Editing a minibinder against human retinol-binding protein 1

The starting design is a 94-residue helical minibinder that lays its fourth and fifth helices against a helical patch and neighbouring loops of human retinol-binding protein 1.

Target sequence: MPVDFTGYWKMLVNENFEEYLRALDVNVALRKIANLLKPDKEIVQDGDHMIIRTLSTFRNYIMDFQVGKEFEEDLTGIDDRKCMTTVSWDGDKLQCVQKGEKEGRGWTQWIEGDELHLEMRVEGVVCKQVFKKVQ

Starting binder: EDLFKLLAKAVKGVPKLAKPEILKKAFEYFKKNPDKFRKAGKEAAEEVKKRYKNPEDIEKALDLIIDILKKYGFTNEDIAIGFEGFAEYLRELQ

Predicted starting complex, target first:
């Protein structure tokens, strides 16, 4: 049975996020804002169709994609880049490759009990986030 | 004196801090007037850029501002409003 990420998730851990954003050339004030905020994740998974909403009082970022199908990701509001992004299953984990200007950009997402784990990567910098399921 | 200049002075001068009673009144005003706080953040960015040339010093200044604002009861969401104005100024320098 495939893993089901559906749920509403509240942030518990946000490790090394400012360095991740620095590697994306995000300006210092935006990095401070981003590191102060504890966004929620709202995920709806329907087979291979996935909507991931990263929600805060400052900005929202929404991914809406088909697993296995490459799409153009508009990262306006993050680092204002566009990537050719593919999300795939690797066992029970989602693996994301964000092809574009920055090397090694992508993320891995998985579940451990009632925790959502996210590892984001760019140019050798790793950010780790953990969320707790609340619905 | 202009409230954004008070914030810049508090950041610039170790240990030159604005008088506590003035800061308290200013912060109480900005808690009730988020649009004014966003504008103050933009003006503070202008002062910080004039006074600091080293990116590391700018980052340390912003961390100190955040600590001060938290001590005066600003939430992370409140602080983000002022830093939104700060970020707008930095983007205009592009």
């Amino acid at each position: 049975m495939p893993v089901d990420f559906t749920g509403y998730w509240k942030m518990l851990v946000n490790e090394n996020f400012e360095e991740y954003l620095r590697a994306l050339d995000v300006n210092v004030a935006l990095r401070k804002i981003a590191n102060l905020l504890k966004p929620d994740k709202e995920i709806v998974q329907d087979g291979d169709h996935m909507i991931i909403r990263t929600l805060s009082t400052f900005r929202n970022y929404i991914m809406d994609f088909q697993v296995g199908k490459e799409f153009e990701e508009d990262l306006t509001g993050i680092d204002d880049r566009k990537c050719m992004t593919t999300v795939s299953w690797d066992g029970d984990k989602l693996q994301c490759v964000q092809k574009g200007e920055k090397e090694g950009r992508g993320w891995t997402q998985w579940i451990e009990g009632d925790e959502l784990h996210l590892e984001m990567r760019v140019e050798g910098v790793v950010c780790k986030q953990v969320f707790k399921k609340v619905q | 004196e202009d409230l954004f200049k008070l914030l810049a002075k508090a950041v610039k001068g170790v240990p030159k801090l604005a008088k506590p009673e003035i800061l308290k009144k200013a912060f109480e005003y900005f808690k009730k007037n988020p649009d004014k706080f966003r504008k103050a953040g933009k003006e503070a960015a202008e002062e910080v850029k004039k006074r600091y040339k080293n990116p590391e010093d700018i980052e340390k200044a912003l961390d100190l501002i955040i600590d001060i604002l938290k001590k005066y009861g600003f939430t992370n969401e409140d602080i983000a409003i002022g830093f939104e104005g700060f970020a707008e100024y930095l983007r205009e320098l592009q």

Binder E59 forms salt bridges with target R22, R31 and K32, and binder D63 also pairs with that lysine. Alongside them, binder L62, I66, I79 and F83 cover target V28, K32, I33 and L36. All structures and outcomes here come from computational prediction and assessment of the interface, with nothing measured experimentally. Edits are always to the binder, and carry forward only when they produce a new lead.

1. Round 1 makes G13E in helix 1 and F27K in helix 2, where neither original residue holds a target contact. The variant's predicted binding outperforms the start, making it the current lead. E13 only grazes target N27 and K27 has no steady partner, but the pose shifts: binder V14, L17 and A18 now meet target I33, L30 and F58, respectively, while helix 5 gives up some packing. Recruiting helix 1 may explain the gain, though neither edit can be credited alone.

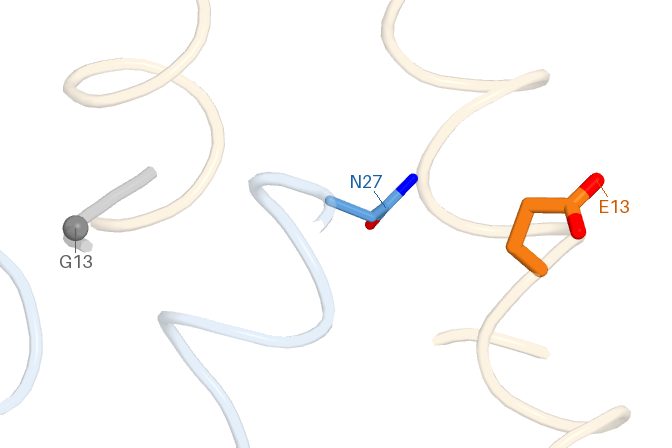
G13E near target N27, with the old binder laid onto the new pose; the old side chain is gray, the new one orange and target residues blue. Dashes in these pictures mark polar contacts in a single prediction; the text goes by what most predictions agree on, which may be fewer bonds.

2. D63I and I66W replace the aspartate paired with target K32 and the isoleucine lying against target K32 and L36. Predicted affinity falls steeply relative to the current lead. No reliable pose emerges, plausibly because a salt bridge disappears just as a bulky ring crowds the neighbouring site.

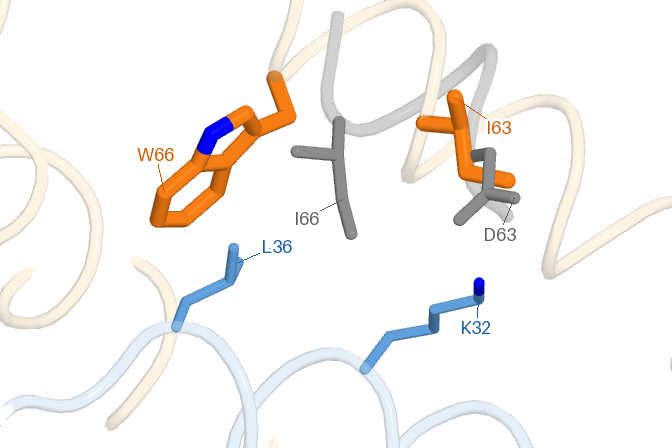
I66W and D63I beside target K32 and L36.

3. A10L, F30A, G41V and A80M come together. A10 brushes target N27, V28 and A29, A80 rests on target F58, and the other two lack stable contacts. The edits make the design bind worse in the model. L10 meets target N27 and M80 stays on target F58, while binder D63 and I66 lose their packing against target K32. Leucine may be nudging the interface, but its effect is not isolated here.

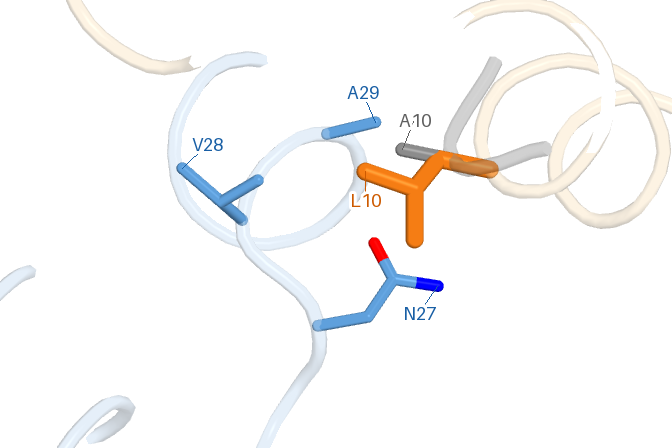
A10L beside target N27, V28 and A29.

4. A10L is now paired with L62I, which alters a leucine set against target V28, A29 and K32. Per the model, the pair probably impairs recognition slightly. I62 keeps the same partners and L10 again meets target N27, but binder K19 loses its backbone hydrogen bond to target F58, and binder E59 its bridge to target R31. Those losses may outweigh the contacts gained nearby.

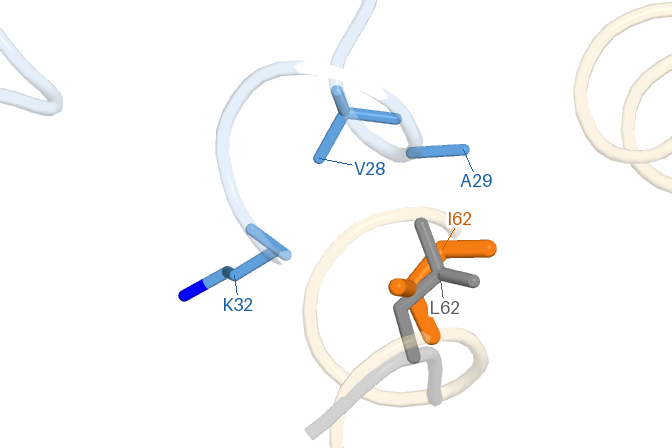
L62I among target V28, A29 and K32.

5. This round combines V14I, D63E, D78Q and R91A. V14 sits against target A29, I33 and F58, D63 pairs with target K32, and D78 and R91 have no steady partners. Against the current lead, predicted binding comes out worse. E63 preserves the salt bridge, whereas I14 contacts target L30 and I33, leaving A29 and F58. Valine may fit better, although any of the edits could contribute.

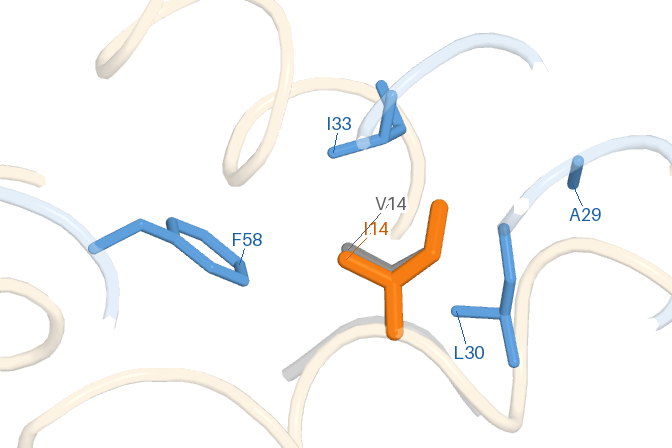
V14I with target A29, L30, I33 and F58.

6. D35K, D63R, I66Y and N76E are tried together. D35 has no stable contact, D63 and I66 hold target K32, and I66 and N76 touch target L36, with N76 hydrogen-bonding to its backbone. Modelled target engagement is greatly reduced. The binder docks differently, with R63 pairing with target D80, Y66 against target N27, V28 and A29, and E76 on target V28. Repulsion between arginine and target K32 could help displace it.

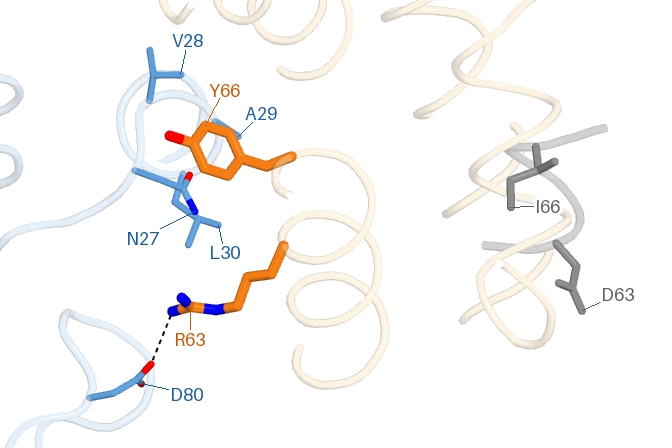
I66Y and D63R with target N27, V28, A29, L30 and D80, the old binder superimposed on the new pose.

7. V11L and E84I change a valine that skims target A29 and a glutamate with no steady contact. The variant's predicted binding parallels the current lead, which stays. L11 still only skims target A29, and I84 reaches target F58. That added hydrophobic contact may be offset by binder D63 and I66 losing their packing against target K32.

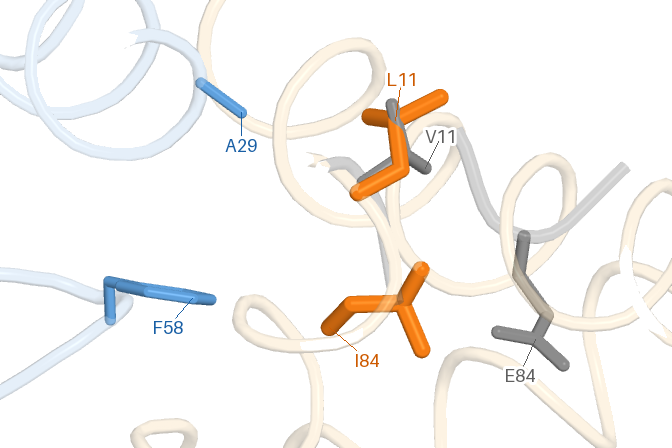
V11L and E84I with target A29 and F58.

8. A80M alone lengthens the helix 5 residue resting on target F58. Computed affinity stays about level, so the edit is not kept. Methionine touches both target I33 and F58, a chemically reasonable match that brings no evident advantage in this background.

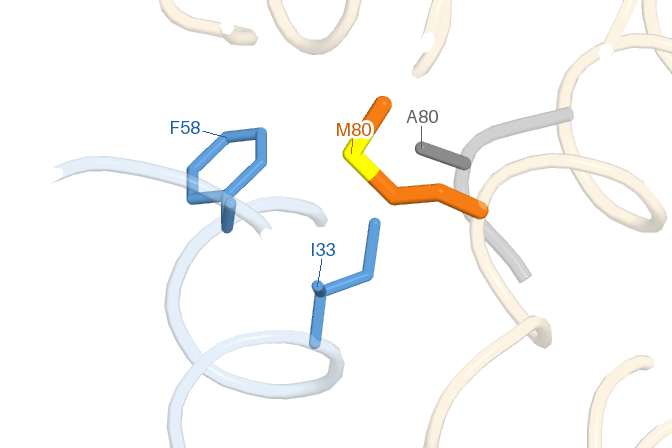
A80M beside target I33 and F58.

9. E13T and N76I replace the glutamate grazing target N27 and the loop asparagine bonded to the backbone of target L36. The design is expected to bind much as before, and the lead stands. T13 lightly touches target N27 and L30, while I76 stays against target L36 without the hydrogen bond. That bond seems dispensable, or is compensated by new contacts such as binder E77 bonding to target T57.

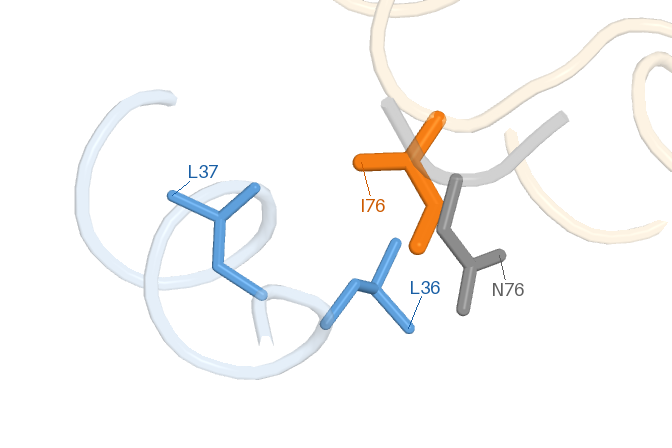
N76I beside target L36 and L37.

10. A10D, K31A, D63R and N76E alter the alanine near target N27, a lysine without stable contacts, and the partners of target K32 and L36. According to the model, recognition is probably severely impaired. There is no dependable pose to inspect, but putting a positive charge opposite target K32 is again a reasonable suspect.

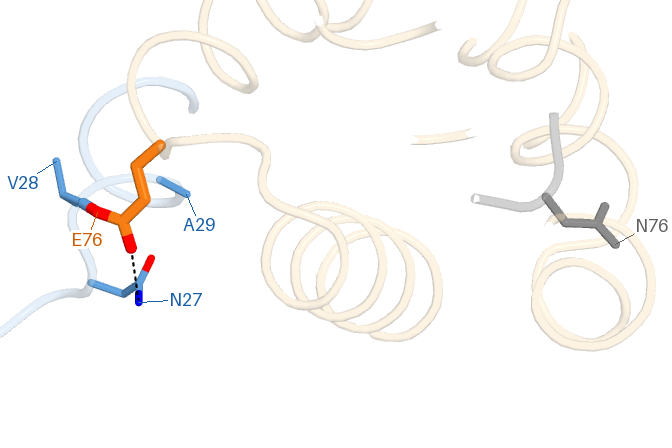
N76E with target N27, V28 and A29, the old binder overlaid on the new pose.

11. A10S and A18W change one alanine that brushes target N27, V28 and A29 and another, in the loop after helix 1, that lies against target F58. Predicted binding is far worse than the current lead's. The pose shifts, neither new residue holds a contact, and binder K19 loses its hydrogen bond to target S56. Tryptophan may be too large for the loop to settle there, though the serine could also matter.

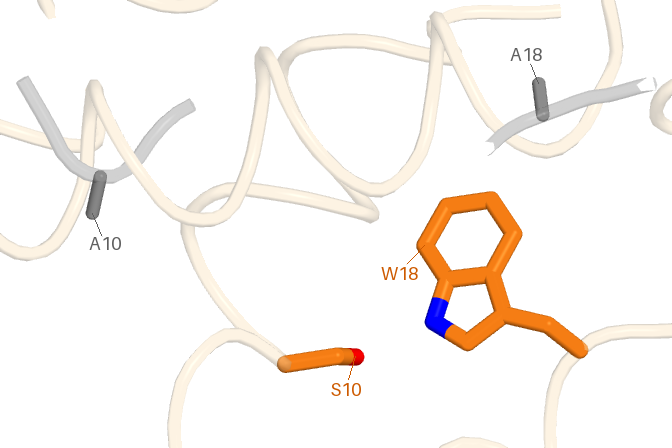
A10S and A18W, with the old binder laid onto the new pose and no target residue close enough to draw.

12. F4L, V11L, P15K and K49S fall in helices 1 and 3, and only V11 has even a light contact, with target A29. Predicted engagement improves, and this becomes the current lead. L11 keeps that light touch and the others still lack steady partners. Binder E77 gains a backbone hydrogen bond with target T57, while some packing is lost elsewhere. The contacts do not explain the gain.

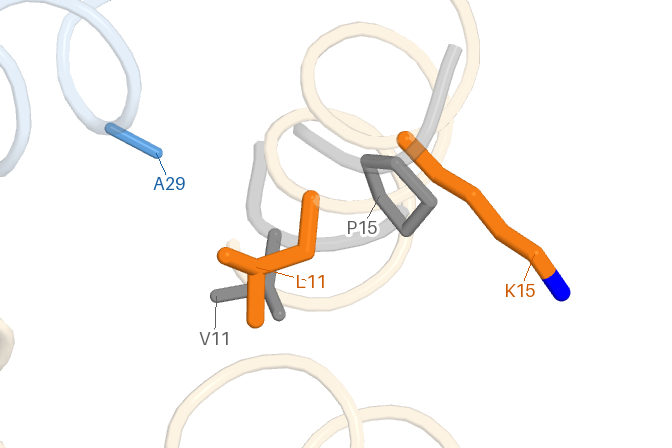
V11L and P15K with target A29.

13. A10L is tested alone, at an alanine that now makes a backbone hydrogen bond with target N27. The variant's modelled binding underperforms the current lead by a wide margin. Leucine leans on target N27 without that bond, binder L17 leaves target F58, and binder E59 loses its bridge to target R31. Together with the earlier leucine variants, this suggests that helix 1 needs a small side chain here to approach closely.

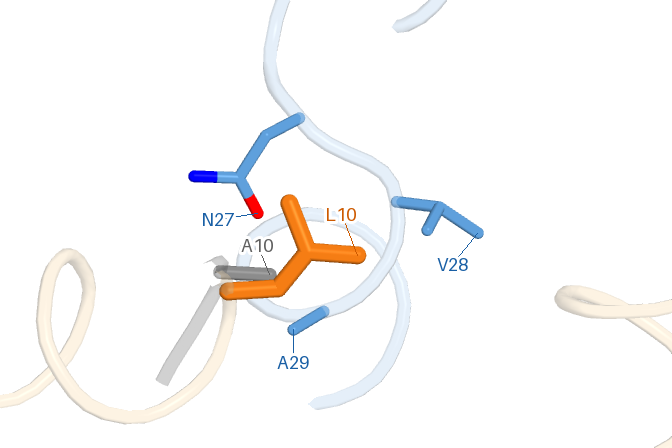
A10L next to target N27, V28 and A29.

14. L11M, V14S, I58V and I66M span helices 1 and 4. L11 skims target A29, V14 contacts target A29, L30 and F58, I58 meets target V28, and I66 meets target L36. Predicted affinity drops sharply. M11, V58 and M66 retain their partners, with M66 adding target K32, but S14 makes only glancing contacts. A small polar serine probably covers this hydrophobic patch poorly, though it is not tested alone.

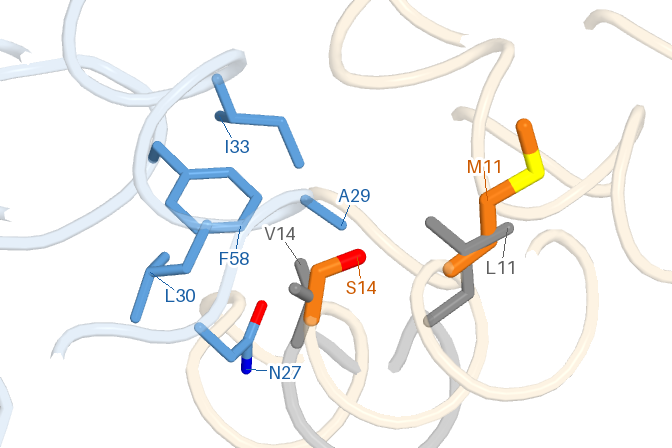
V14S and L11M with target N27, A29, L30, I33 and F58.

15. I22D and I66Y replace isoleucines that graze target T57 and rest on target L36, respectively. The edits are predicted to make the design bind far worse. No trustworthy pose results. An aromatic ring may again crowd position 66, and aspartate may destabilize helix 2.

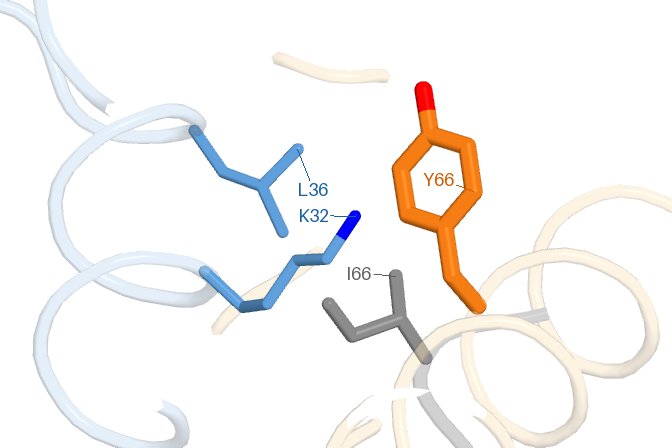
I66Y beside target K32 and L36.

16. V14I and I22D change the valine against target A29, L30 and F58 and the isoleucine near target T57. Per the model, recognition probably suffers greatly. I14 trades target L30 for I33, D22 only brushes target T57 and F58, and binder A18 and K19 lose their respective packing and backbone bond with target F58. A charge at position 22 might unsettle that loop, but both edits remain suspects.

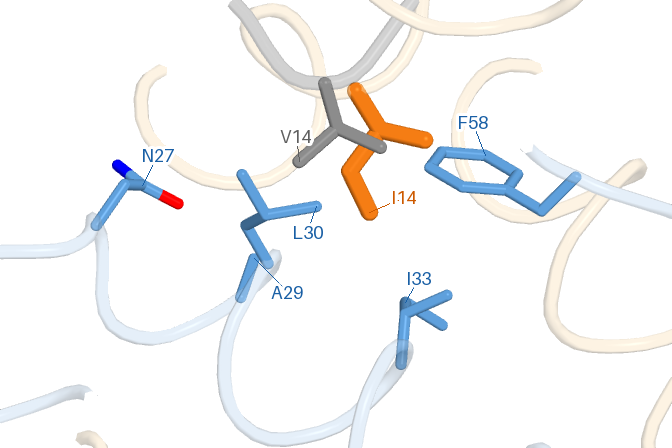
V14I with target N27, A29, L30, I33 and F58.

17. A80M is tried alone on the round 12 design, where the alanine still rests on target F58. Predicted binding comes out better, and the variant becomes the current lead. M80 keeps the same partner, perhaps covering the ring more fully. Since this edit is neutral in round 8, its benefit appears to depend on the changes adopted in between.

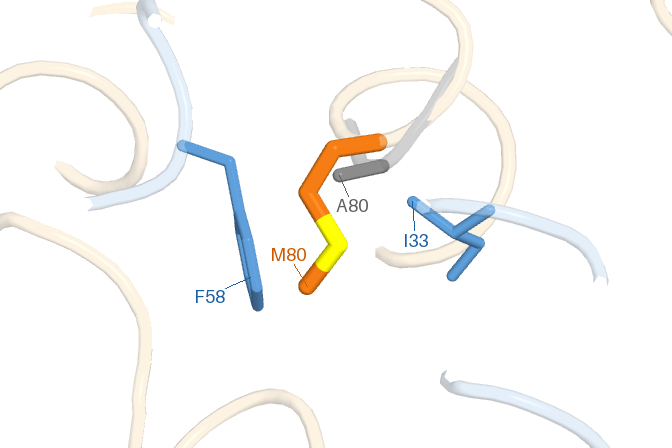
A80M with target I33 and F58.

18. E13G, V14I, E43K and M80K are combined. E13 grazes target N27, V14 contacts target A29, L30 and F58, E43 has no steady partner, and M80 lies on target F58. Computed engagement is much reduced. The pose shifts, leaving G13, I14 and K43 without stable contacts, although K80 lies along target I33 and F58 and hydrogen-bonds to the backbone of target T57. Losing contacts from helix 1 and its following loop probably costs more than that bond returns.

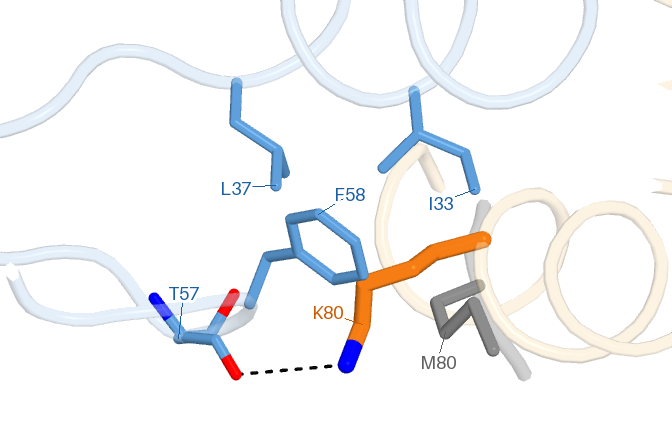
M80K among target I33, L37, T57 and F58.

The best design is the round 17 variant, carrying F4L, V11L, G13E, P15K, F27K, K49S and A80M. It is predicted to bind far better than the start, with a confidently modelled interface.

Final binder: EDLLKLLAKALKEVKKLAKPEILKKAKEYFKKNPDKFRKAGKEAAEEVSKRYKNPEDIEKALDLIIDILKKYGFTNEDIMIGFEGFAEYLRELQ

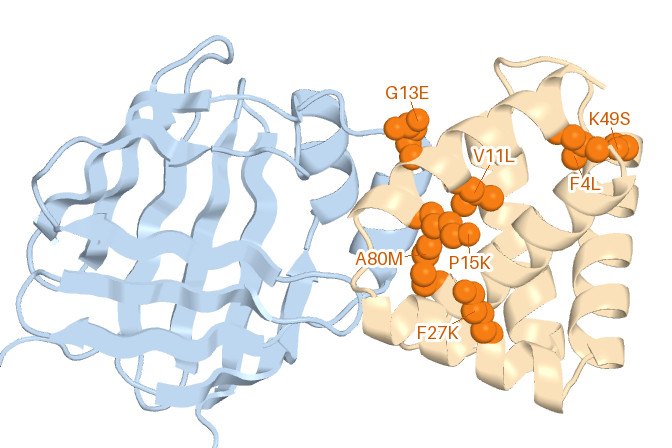
The whole final complex, with the target pale blue, the binder pale orange and side chains that differ from the start as orange spheres.

For this target, the predictions favor hydrophobic packing of moderate bulk bordered by acidic residues. Binder E59 and D63 supply the negative charge for target R22, R31 and K32. Aliphatic side chains at binder 58, 62, 66 and 79 cover target V28, A29 and L36, while binder F83 covers target I33. Target F58 is surrounded by binder V14, A18 and M80, and binder K19 secures that loop through hydrogen bonds to target S56, F58 and N60.

The predictions also favor keeping alanine at binder 10, where leucine alone is costly. Other things to avoid, seen only in combined edits, are arginine or isoleucine at 63, aromatics at 66, tryptophan at 18, aspartate at 22, and serine or isoleucine at 14. Positions with little direct contact still deserve attention, and an edit predicted to be neutral can be worth revisiting once the background changes.